# A nanobody against a Planctomycetota mechanosensitive ion channel family protein

Target, a mechanosensitive ion channel family protein from Planctomycetota (possibly one domain of it): MKQEEIINLVQQKLDMHQPKDYRLDVEPRSVRQEQDWWFVGVKPSTAGIRRYSYYDVMAQVSREIEDQCGVNITLVPPPSGVRRKD

Starting nanobody, numbered sequentially along the chain: QVQLQESGGGLVQAGGSLRLSCAASGSVSIILLAGWYRQAPGKEREFVAGIKLAGNTDYADSVKGRFTISRDNAKNTVYLQMNSLKPEDTAVYYCAVALEFTRTGNLRSESAYNYWGQGTQVTVSS

Here is the predicted structure of the unmutated complex.
Amino acid sequence: MKQEEIINLVQQKLDMHQPKDYRLDVEPRSVRQEQDWWFVGVKPSTAGIRRYSYYDVMAQVSREIEDQCGVNITLVPPPSGVRRKD
Amino acid sequence: QVQLQESGGGLVQAGGSLRLSCAASGSVSIILLAGWYRQAPGKEREFVAGIKLAGNTDYADSVKGRFTISRDNAKNTVYLQMNSLKPEDTAVYYCAVALEFTRTGNLRSESAYNYWGQGTQVTVSS
Repeated sequence: MKQEEIINLVQQKLDMHQPKDYRLDVEPRSVRQEQDWWFVGVKPSTAGIRRYSYYDVMAQVSREIEDQCGVNITLVPPPSGVRRKD
Repeated sequence: QVQLQESGGGLVQAGGSLRLSCAASGSVSIILLAGWYRQAPGKEREFVAGIKLAGNTDYADSVKGRFTISRDNAKNTVYLQMNSLKPEDTAVYYCAVALEFTRTGNLRSESAYNYWGQGTQVTVSS
């Protein structure tokens, strides 16, 4: 599986579970794979939203993707305040 | 606007082999689930084999050890290798895919799939 495919898969499922007052979007630079496991960073569209406010959405999206596609995946918050230039 | 085209069906002697192909065309990004179903005249359509995006497979008991489902994601194509064919395998074989999330990832559930092919005839002579 390609990284682009994982990004699209996660965003599609996130869009089925979006919060009312803000959006959750994949952070493409935070996507990584360790062995057979994908880790995908997700951030809110609005500053000041605490991670705990959308933790259940991230967990549900992870479970549904694993159940429906067989893909091992965990949604995580992206690293705070730092962008990498690679 | 997705189309599924099955191919590879035909007439074969008992004990023979066929390879079915299902090519998805149109607005296809990625196949999340794929399955093969079959329907003989006067019978209900039944599950044959299924495969998930990550490669997990399931098979009907009647075909285990004889049939193998596989996929080529670069070609958006799903295959069914059918070996040791029996007259009882005579049916129209349908390809089904999920290109979007549905209510379930259960490969045996027809509601898991949102696109279906037109079918290809497989006839196994005794």

All structures and binding effects here were computed and would need confirming by experiment.

## The loops around target D67 to C69

The first design was L32M+K52W+G105R. Binder L32 (CDR1) and K52 (CDR2) lay against target C69, K52 also hydrogen-bonded to the D67 backbone, and G105 (CDR3) grazed D67 and Q68. For binding, the set was predicted to be very harmful. No reliable complex emerged; the added bulk may have crowded this stretch.

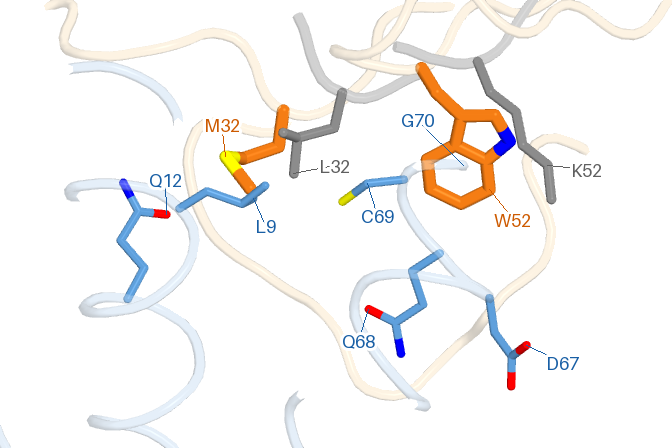
K52W and L32M near target D67, Q68 and C69, with old side chains gray, new ones orange and target residues blue. Dashes in these pictures mark polar contacts in a single prediction; only those that persist from model to model count as bonds in the text.

Next came L33R+T104S, at binder positions that only brushed target Q68. Its predicted effect was an improvement, and it became the running best. R33 rested against Q68 and hydrogen-bonded to its backbone and side chain, binder F101 gained target I65, and S104 stayed peripheral. Arginine's reach and hydrogen-bond donors were the likelier cause, though neither mutation was tested alone.

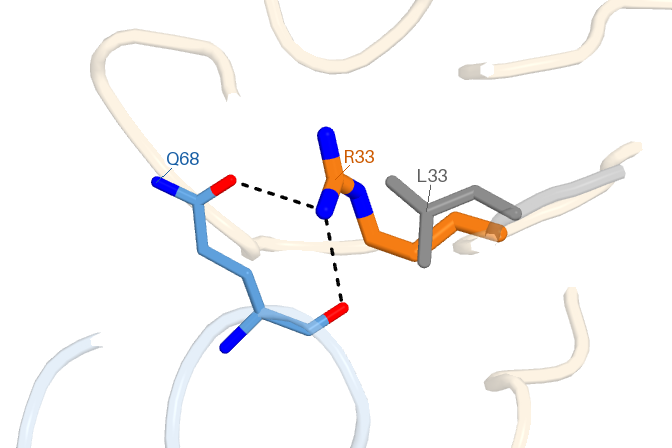
L33R beside target Q68.

Consider A54M+F101E+R103Q. Binder A54 touched target G70 and V71 and shared a backbone hydrogen bond with C69. F101 nestled among target L9, Q12, K13, M16, I65, Q68 and C69, while R103 skimmed Q68. Relative to the running best, predicted affinity fell sharply. The model found no dependable placement, plausibly because a charge had replaced the ring on a largely nonpolar patch.

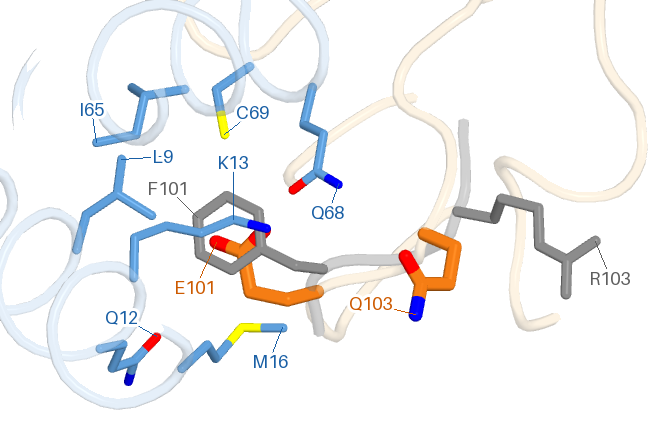
F101E and R103Q with target L9, K13, M16, I65 and Q68.

R33F+F101L+T102R changed the binder's Q68-bonding arginine, that ring, and T102, whose backbone bonded to target Q68. The combination was predicted to hurt binding. F33 hardly reached Q68, L101 kept only L9 and Q68, and the R102 backbone bonded to target K13. New bonds from binder R103 to target M16 and G105 to Q68 apparently could not offset the losses.

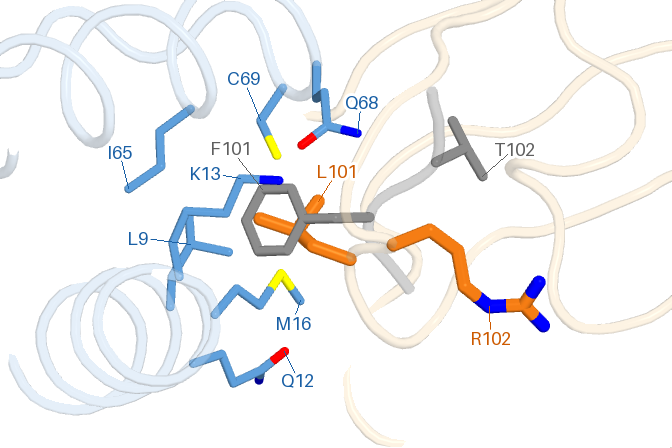
F101L and T102R with target L9, K13, M16 and Q68.

K52N+T102S shortened binder residues that bonded to the target's D67 backbone and Q68, respectively. The modelled result was a severe impairment, with no trustworthy pose. Serine could have kept a bond made through the backbone, so the loss of lysine's reach was the stronger suspect.

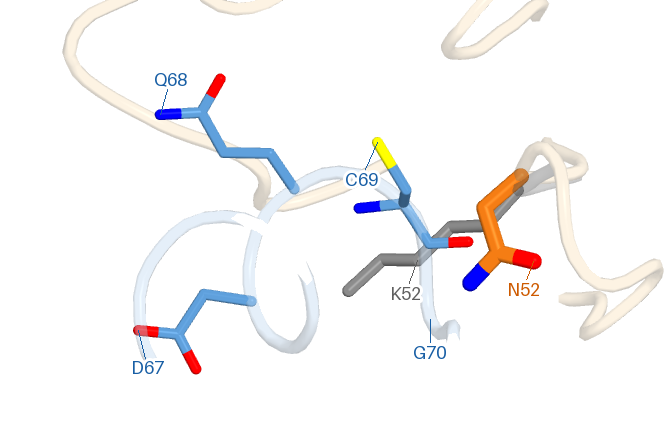
K52N near target D67, Q68, C69 and G70.

## The nonpolar patch and target Q68

Consider L53F+F101D. Binder L53 touched target M1 and C69, with a backbone bond to C69, and F101 covered the patch around M16 and I65. Predicted affinity dropped below the running best. F53 spread onto target E5, L9 and V71, but binder K52 lost its D67 bond. D101 formed a salt bridge with target K13 while sitting near the like-charged E64, probably a poor trade for the ring's packing.

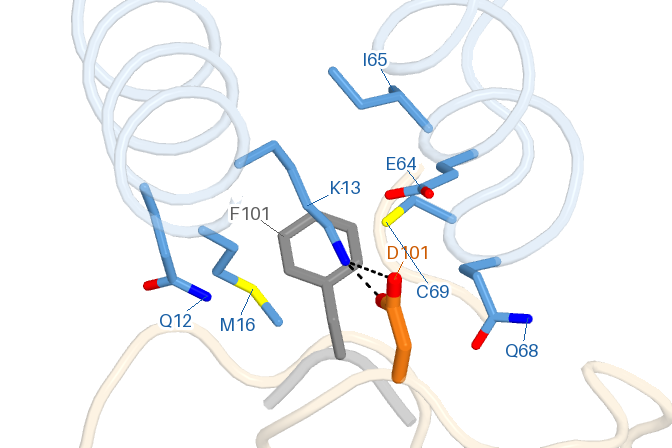
F101D with target K13, M16, E64 and I65.

R33G+N56S+F101L replaced the binder's Q68-bonding arginine, N56 at the fringe of target C69 and G70, and the ring on the patch. The change was computed to be harmful. G33 and S56 made no lasting contact, and L101 reached only target L9, Q12 and K13, suggesting that leucine was too small to span the site.

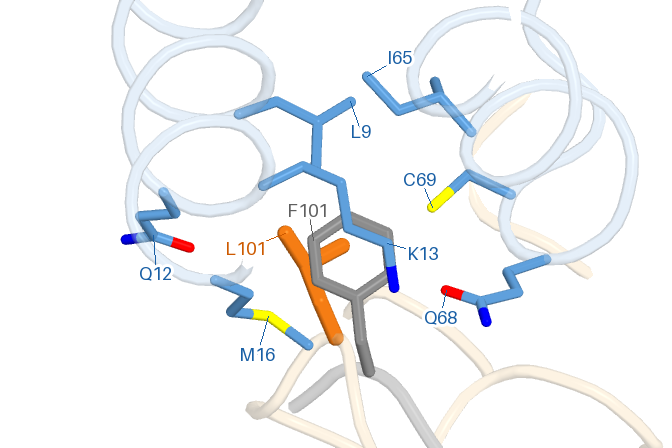
F101L with target L9, Q12, K13, M16 and I65.

R33N+N56E again altered the binder's partner for target Q68 and the fringe residue near C69. The prediction was an impairment. N33 kept only the bond to the Q68 backbone, E56 stayed clear of the target, and binder L53 lost its backbone bond to C69. Asparagine seemed too short to do arginine's whole job.

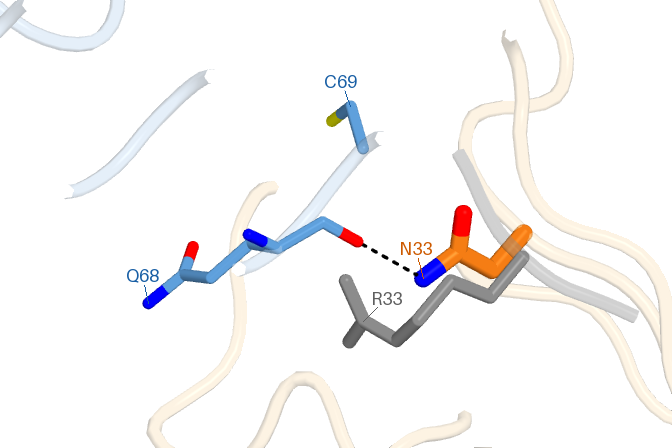
R33N beside target Q68 and C69.

## The CDR3 rim and the CDR1 contacts

Consider E100H+R103E. Binder E100 had no persistent target contact, and R103 only skimmed target Q68. Predicted affinity rose, and this design became the running best. H100 and E103 were just as peripheral, so the contacts did not explain the gain.

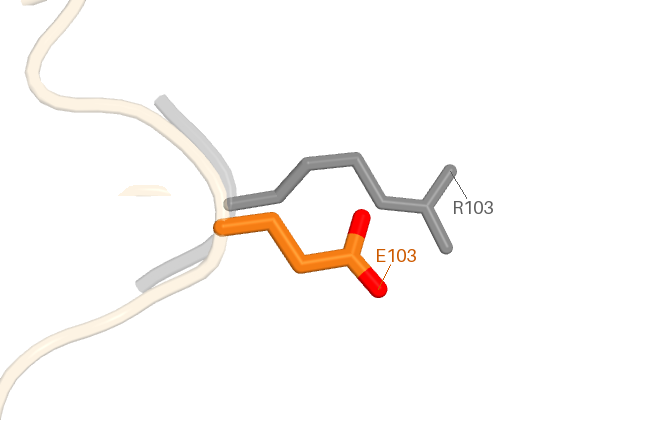
R103E, with no target residue close enough to be drawn.

L32G+R33L removed the binder side chain resting on target C69 and the arginine bonded to Q68. The pair was predicted to be very damaging, and no credible complex formed. Leucine at 33 had been tolerated in the starting design, which cast suspicion on glycine's lost packing and added flexibility.

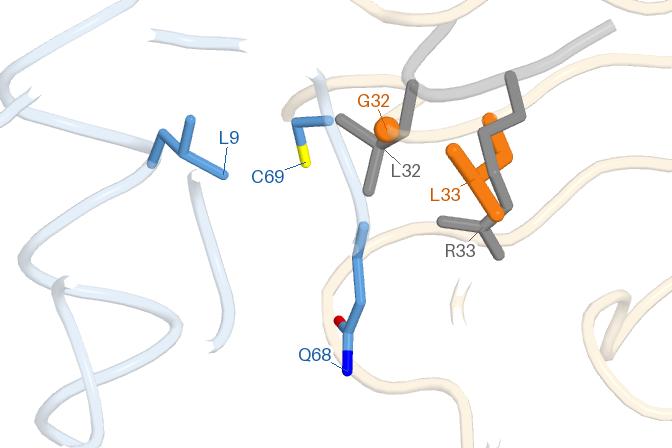
L32G and R33L near target L9, Q68 and C69.

In L53V+S104R+G105P, the outgoing binder residues were L53 on target M1 and C69, S104 grazing D67 and Q68, and G105, whose backbone bonded to D67. The computed outcome was a major impairment. V53 still touched M1 and C69 but without the backbone bond, and R104 made no stable contact. P105 leaned on D67 and Q68 without bonding, perhaps because proline has no backbone NH to donate.

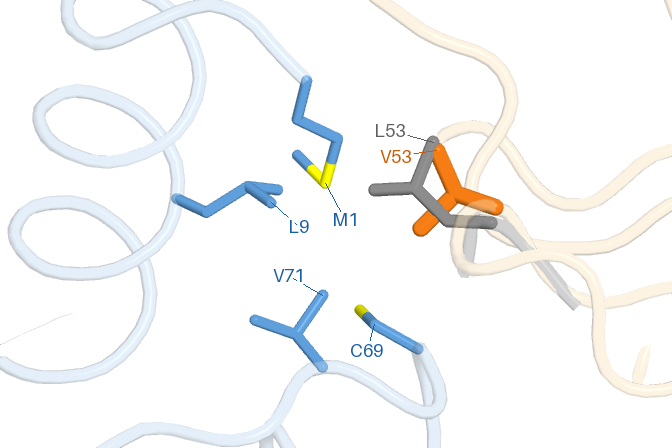
L53V with target M1, L9, C69 and V71.

## The ring site and the target's G70 loop

Consider F101V+E103S+S104N. Binder F101 now contacted target Q12, K13, M16, I65, Q68 and C69, while E103 and S104 sat at the rim near Q68. Predicted affinity was greatly lowered, and the binder could not be placed reliably. Valine probably covered too little of the patch.

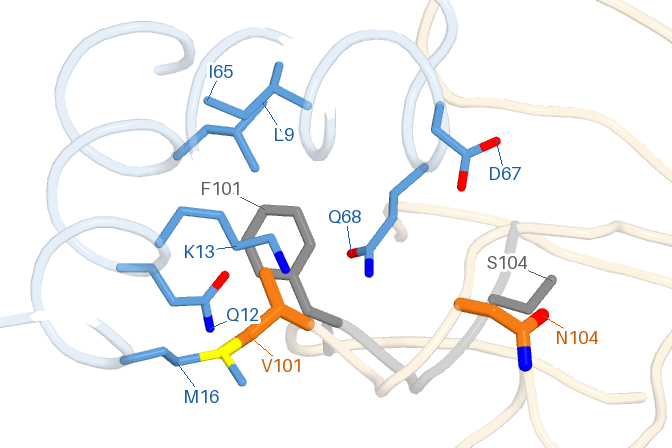
F101V and S104N with target K13, M16, I65, D67 and Q68.

A54Y+F101Y enlarged the binder alanine against target G70 and V71 and added a hydroxyl to the ring by M16 and I65. This was predicted to be highly detrimental. Without a dependable pose, crowding at 54 could not be distinguished from a poorly accommodated hydroxyl at 101.

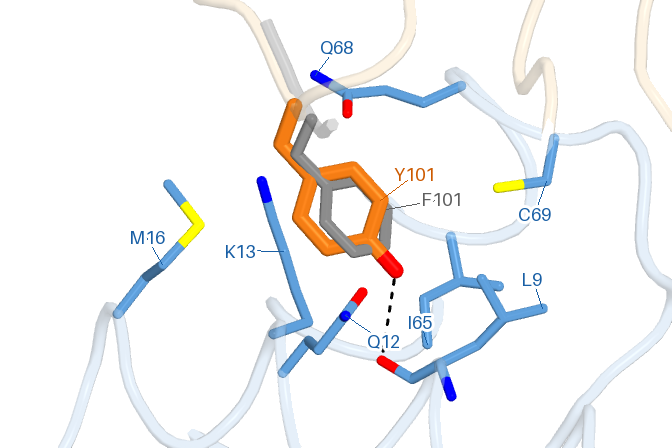
F101Y with target Q12, K13, M16 and I65.

L32Y+F101D replaced the binder leucine on target C69 along with the same ring. The modelled effect was a large impairment. Y32 added target L9 and Q68 and a hydrogen bond to Q12, but binder R33 lost its packing against Q68. D101 again paired with target K13 near E64, and again seemed no substitute for nonpolar coverage.

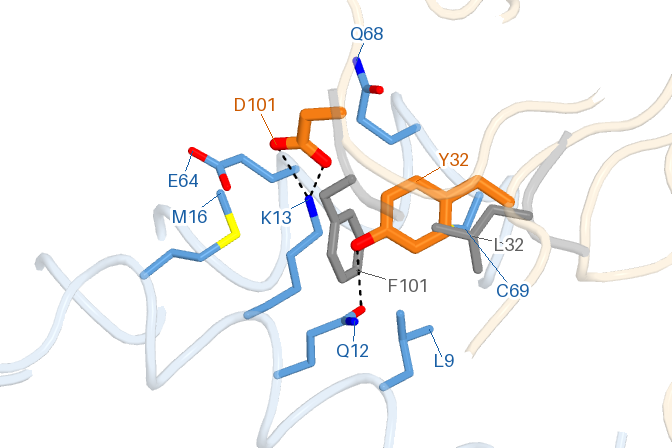
F101D and L32Y with target L9, Q12, K13, E64 and C69.

Consider A54L+S104A. Binder A54 sat against target G70 and V71, and S104 brushed D67 and Q68. Predicted affinity fell far below the running best, with no convincing complex. Since S104 contributed little contact, leucine's bulk beside the CDR2 backbone bonds was the likelier problem.

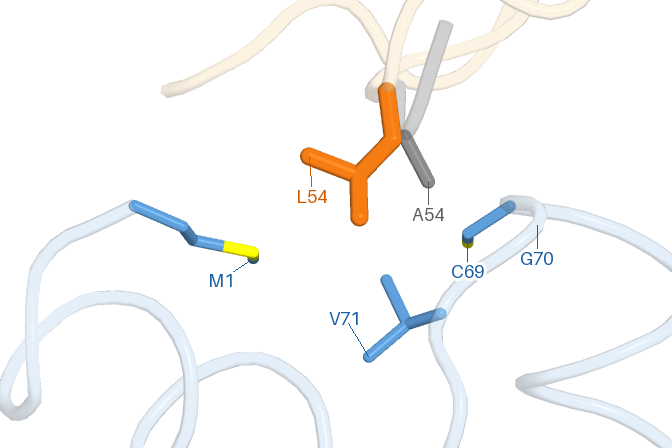
A54L near target M1, C69, G70 and V71.

## The contacts around target M1, L9 and C69

L53H+S104T+N106Y changed the binder leucine on target M1 and C69, the rim serine near D67 and Q68, and an asparagine with no regular contact. The set was predicted to be beneficial and became the running best. H53 kept M1 and the C69 backbone bond, T104 stayed at the rim, and Y106 grazed D67. Binder K52 gained target G70, while I30 lost target E5. These small shifts did not reveal which mutation helped.

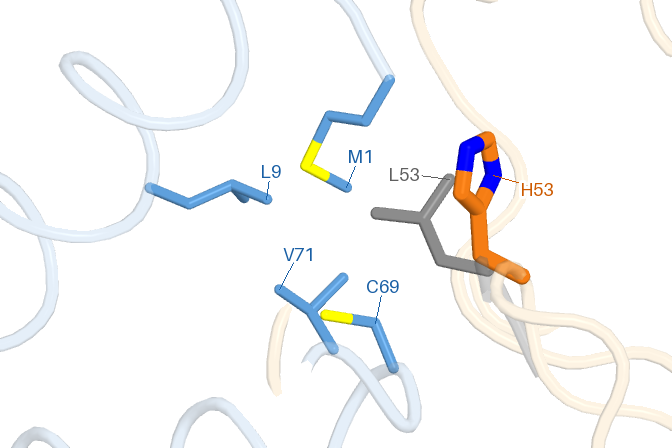
L53H with target M1, L9, C69 and V71.

L32S+Y106F altered binder L32, now touching target L9 as well as C69, and the tyrosine grazing D67. The prediction was a steep loss, with no reliable pose. A small polar serine probably could not replace leucine between these nonpolar partners.

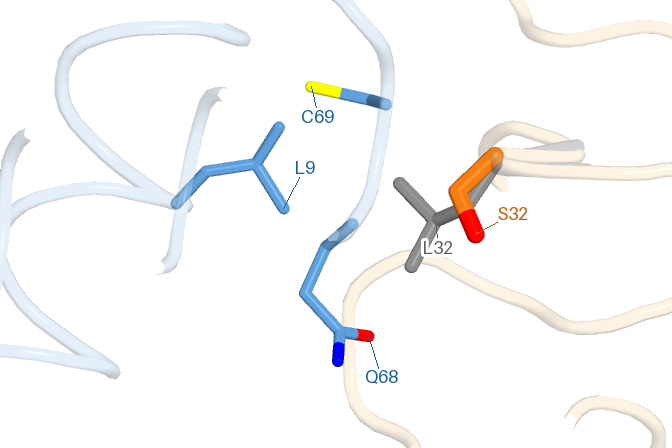
L32S, laid onto the earlier design's pose, near target L9, Q68 and C69.

Consider H53G+A54Y+Y106R. Binder H53 touched target M1, A54 touched G70 and V71, both bonded to the C69 backbone, and Y106 skirted D67. Relative to the running best, predicted affinity was lowered. Both backbone bonds survived, Y54 reached M1 and V71 but not G70, and R106 remained marginal. Glycine may have made room for the tyrosine, at the cost of packing at 53.

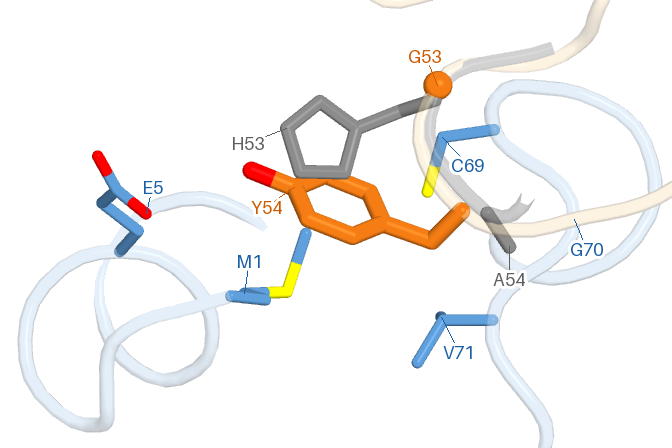
A54Y and H53G with target M1, C69, G70 and V71.

L32F+R33K exchanged the binder leucine on target L9 and C69 and the arginine holding Q68. The pair was computed to weaken binding. F32 kept the same partners, but K33 retained only the bond to the Q68 side chain. Although binder T102 and T104 gained bonds to Q68, lysine appeared not to match arginine's broad, flat head.

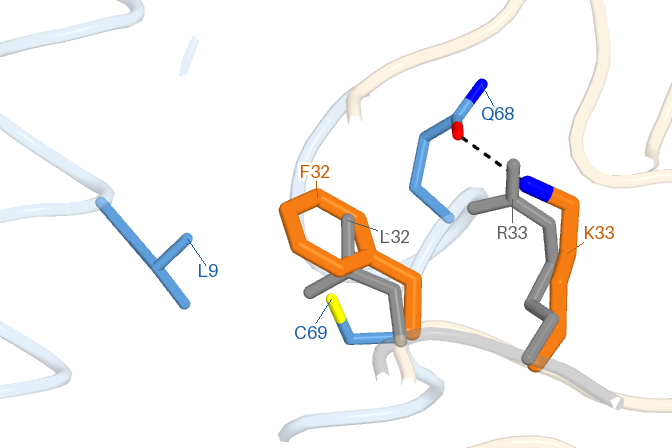
L32F and R33K with target L9, Q68 and C69.

## What the predictions favor at this interface

The best design carried L33R+L53H+E100H+R103E+N106Y, with position 104 back at threonine. It was predicted to bind far better than the start, although its modelled interface was only moderately confident.

Final nanobody: QVQLQESGGGLVQAGGSLRLSCAASGSVSIILRAGWYRQAPGKEREFVAGIKHAGNTDYADSVKGRFTISRDNAKNTVYLQMNSLKPEDTAVYYCAVALHFTETGYLRSESAYNYWGQGTQVTVSS

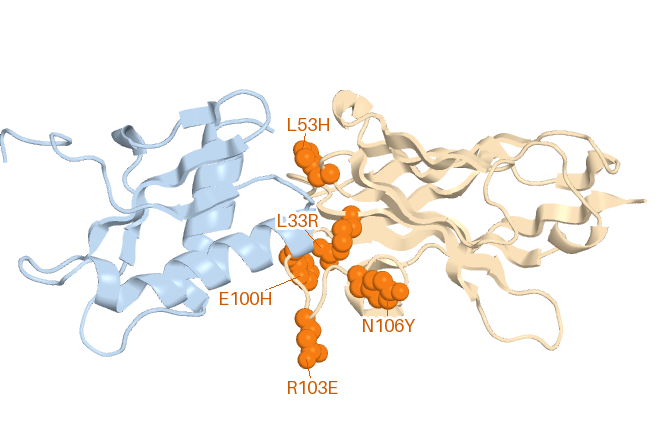
The whole final complex, with the target pale blue, the binder pale orange and side chains that differ from the start as orange spheres.

The predictions favored a binder that hydrogen-bonds along target D67 to C69 and covers the neighboring nonpolar patch. On the binder, that meant arginine at 33 for Q68, a long lysine at 52 for the D67 backbone, and backbone bonds from 53 and 54 to C69, T102 to Q68 and G105 to D67. Packing came from phenylalanine at 101 against target L9, Q12, K13, M16, I65 and Q68, a medium nonpolar leucine at 32 against L9 and C69, histidine or leucine at 53 against M1, and a small alanine at 54 against G70 and V71. Binder positions 100, 103, 104 and 106 made little contact and changed in improved designs, so they looked the most open to variation.

The predictions argued against acidic or smaller residues at binder 101, even with a salt bridge to target K13, and against replacing L32, R33 or K52, adding bulk at 54, or putting arginine or proline at 105. Because every design combined mutations, these preferences remain inferences about individual positions.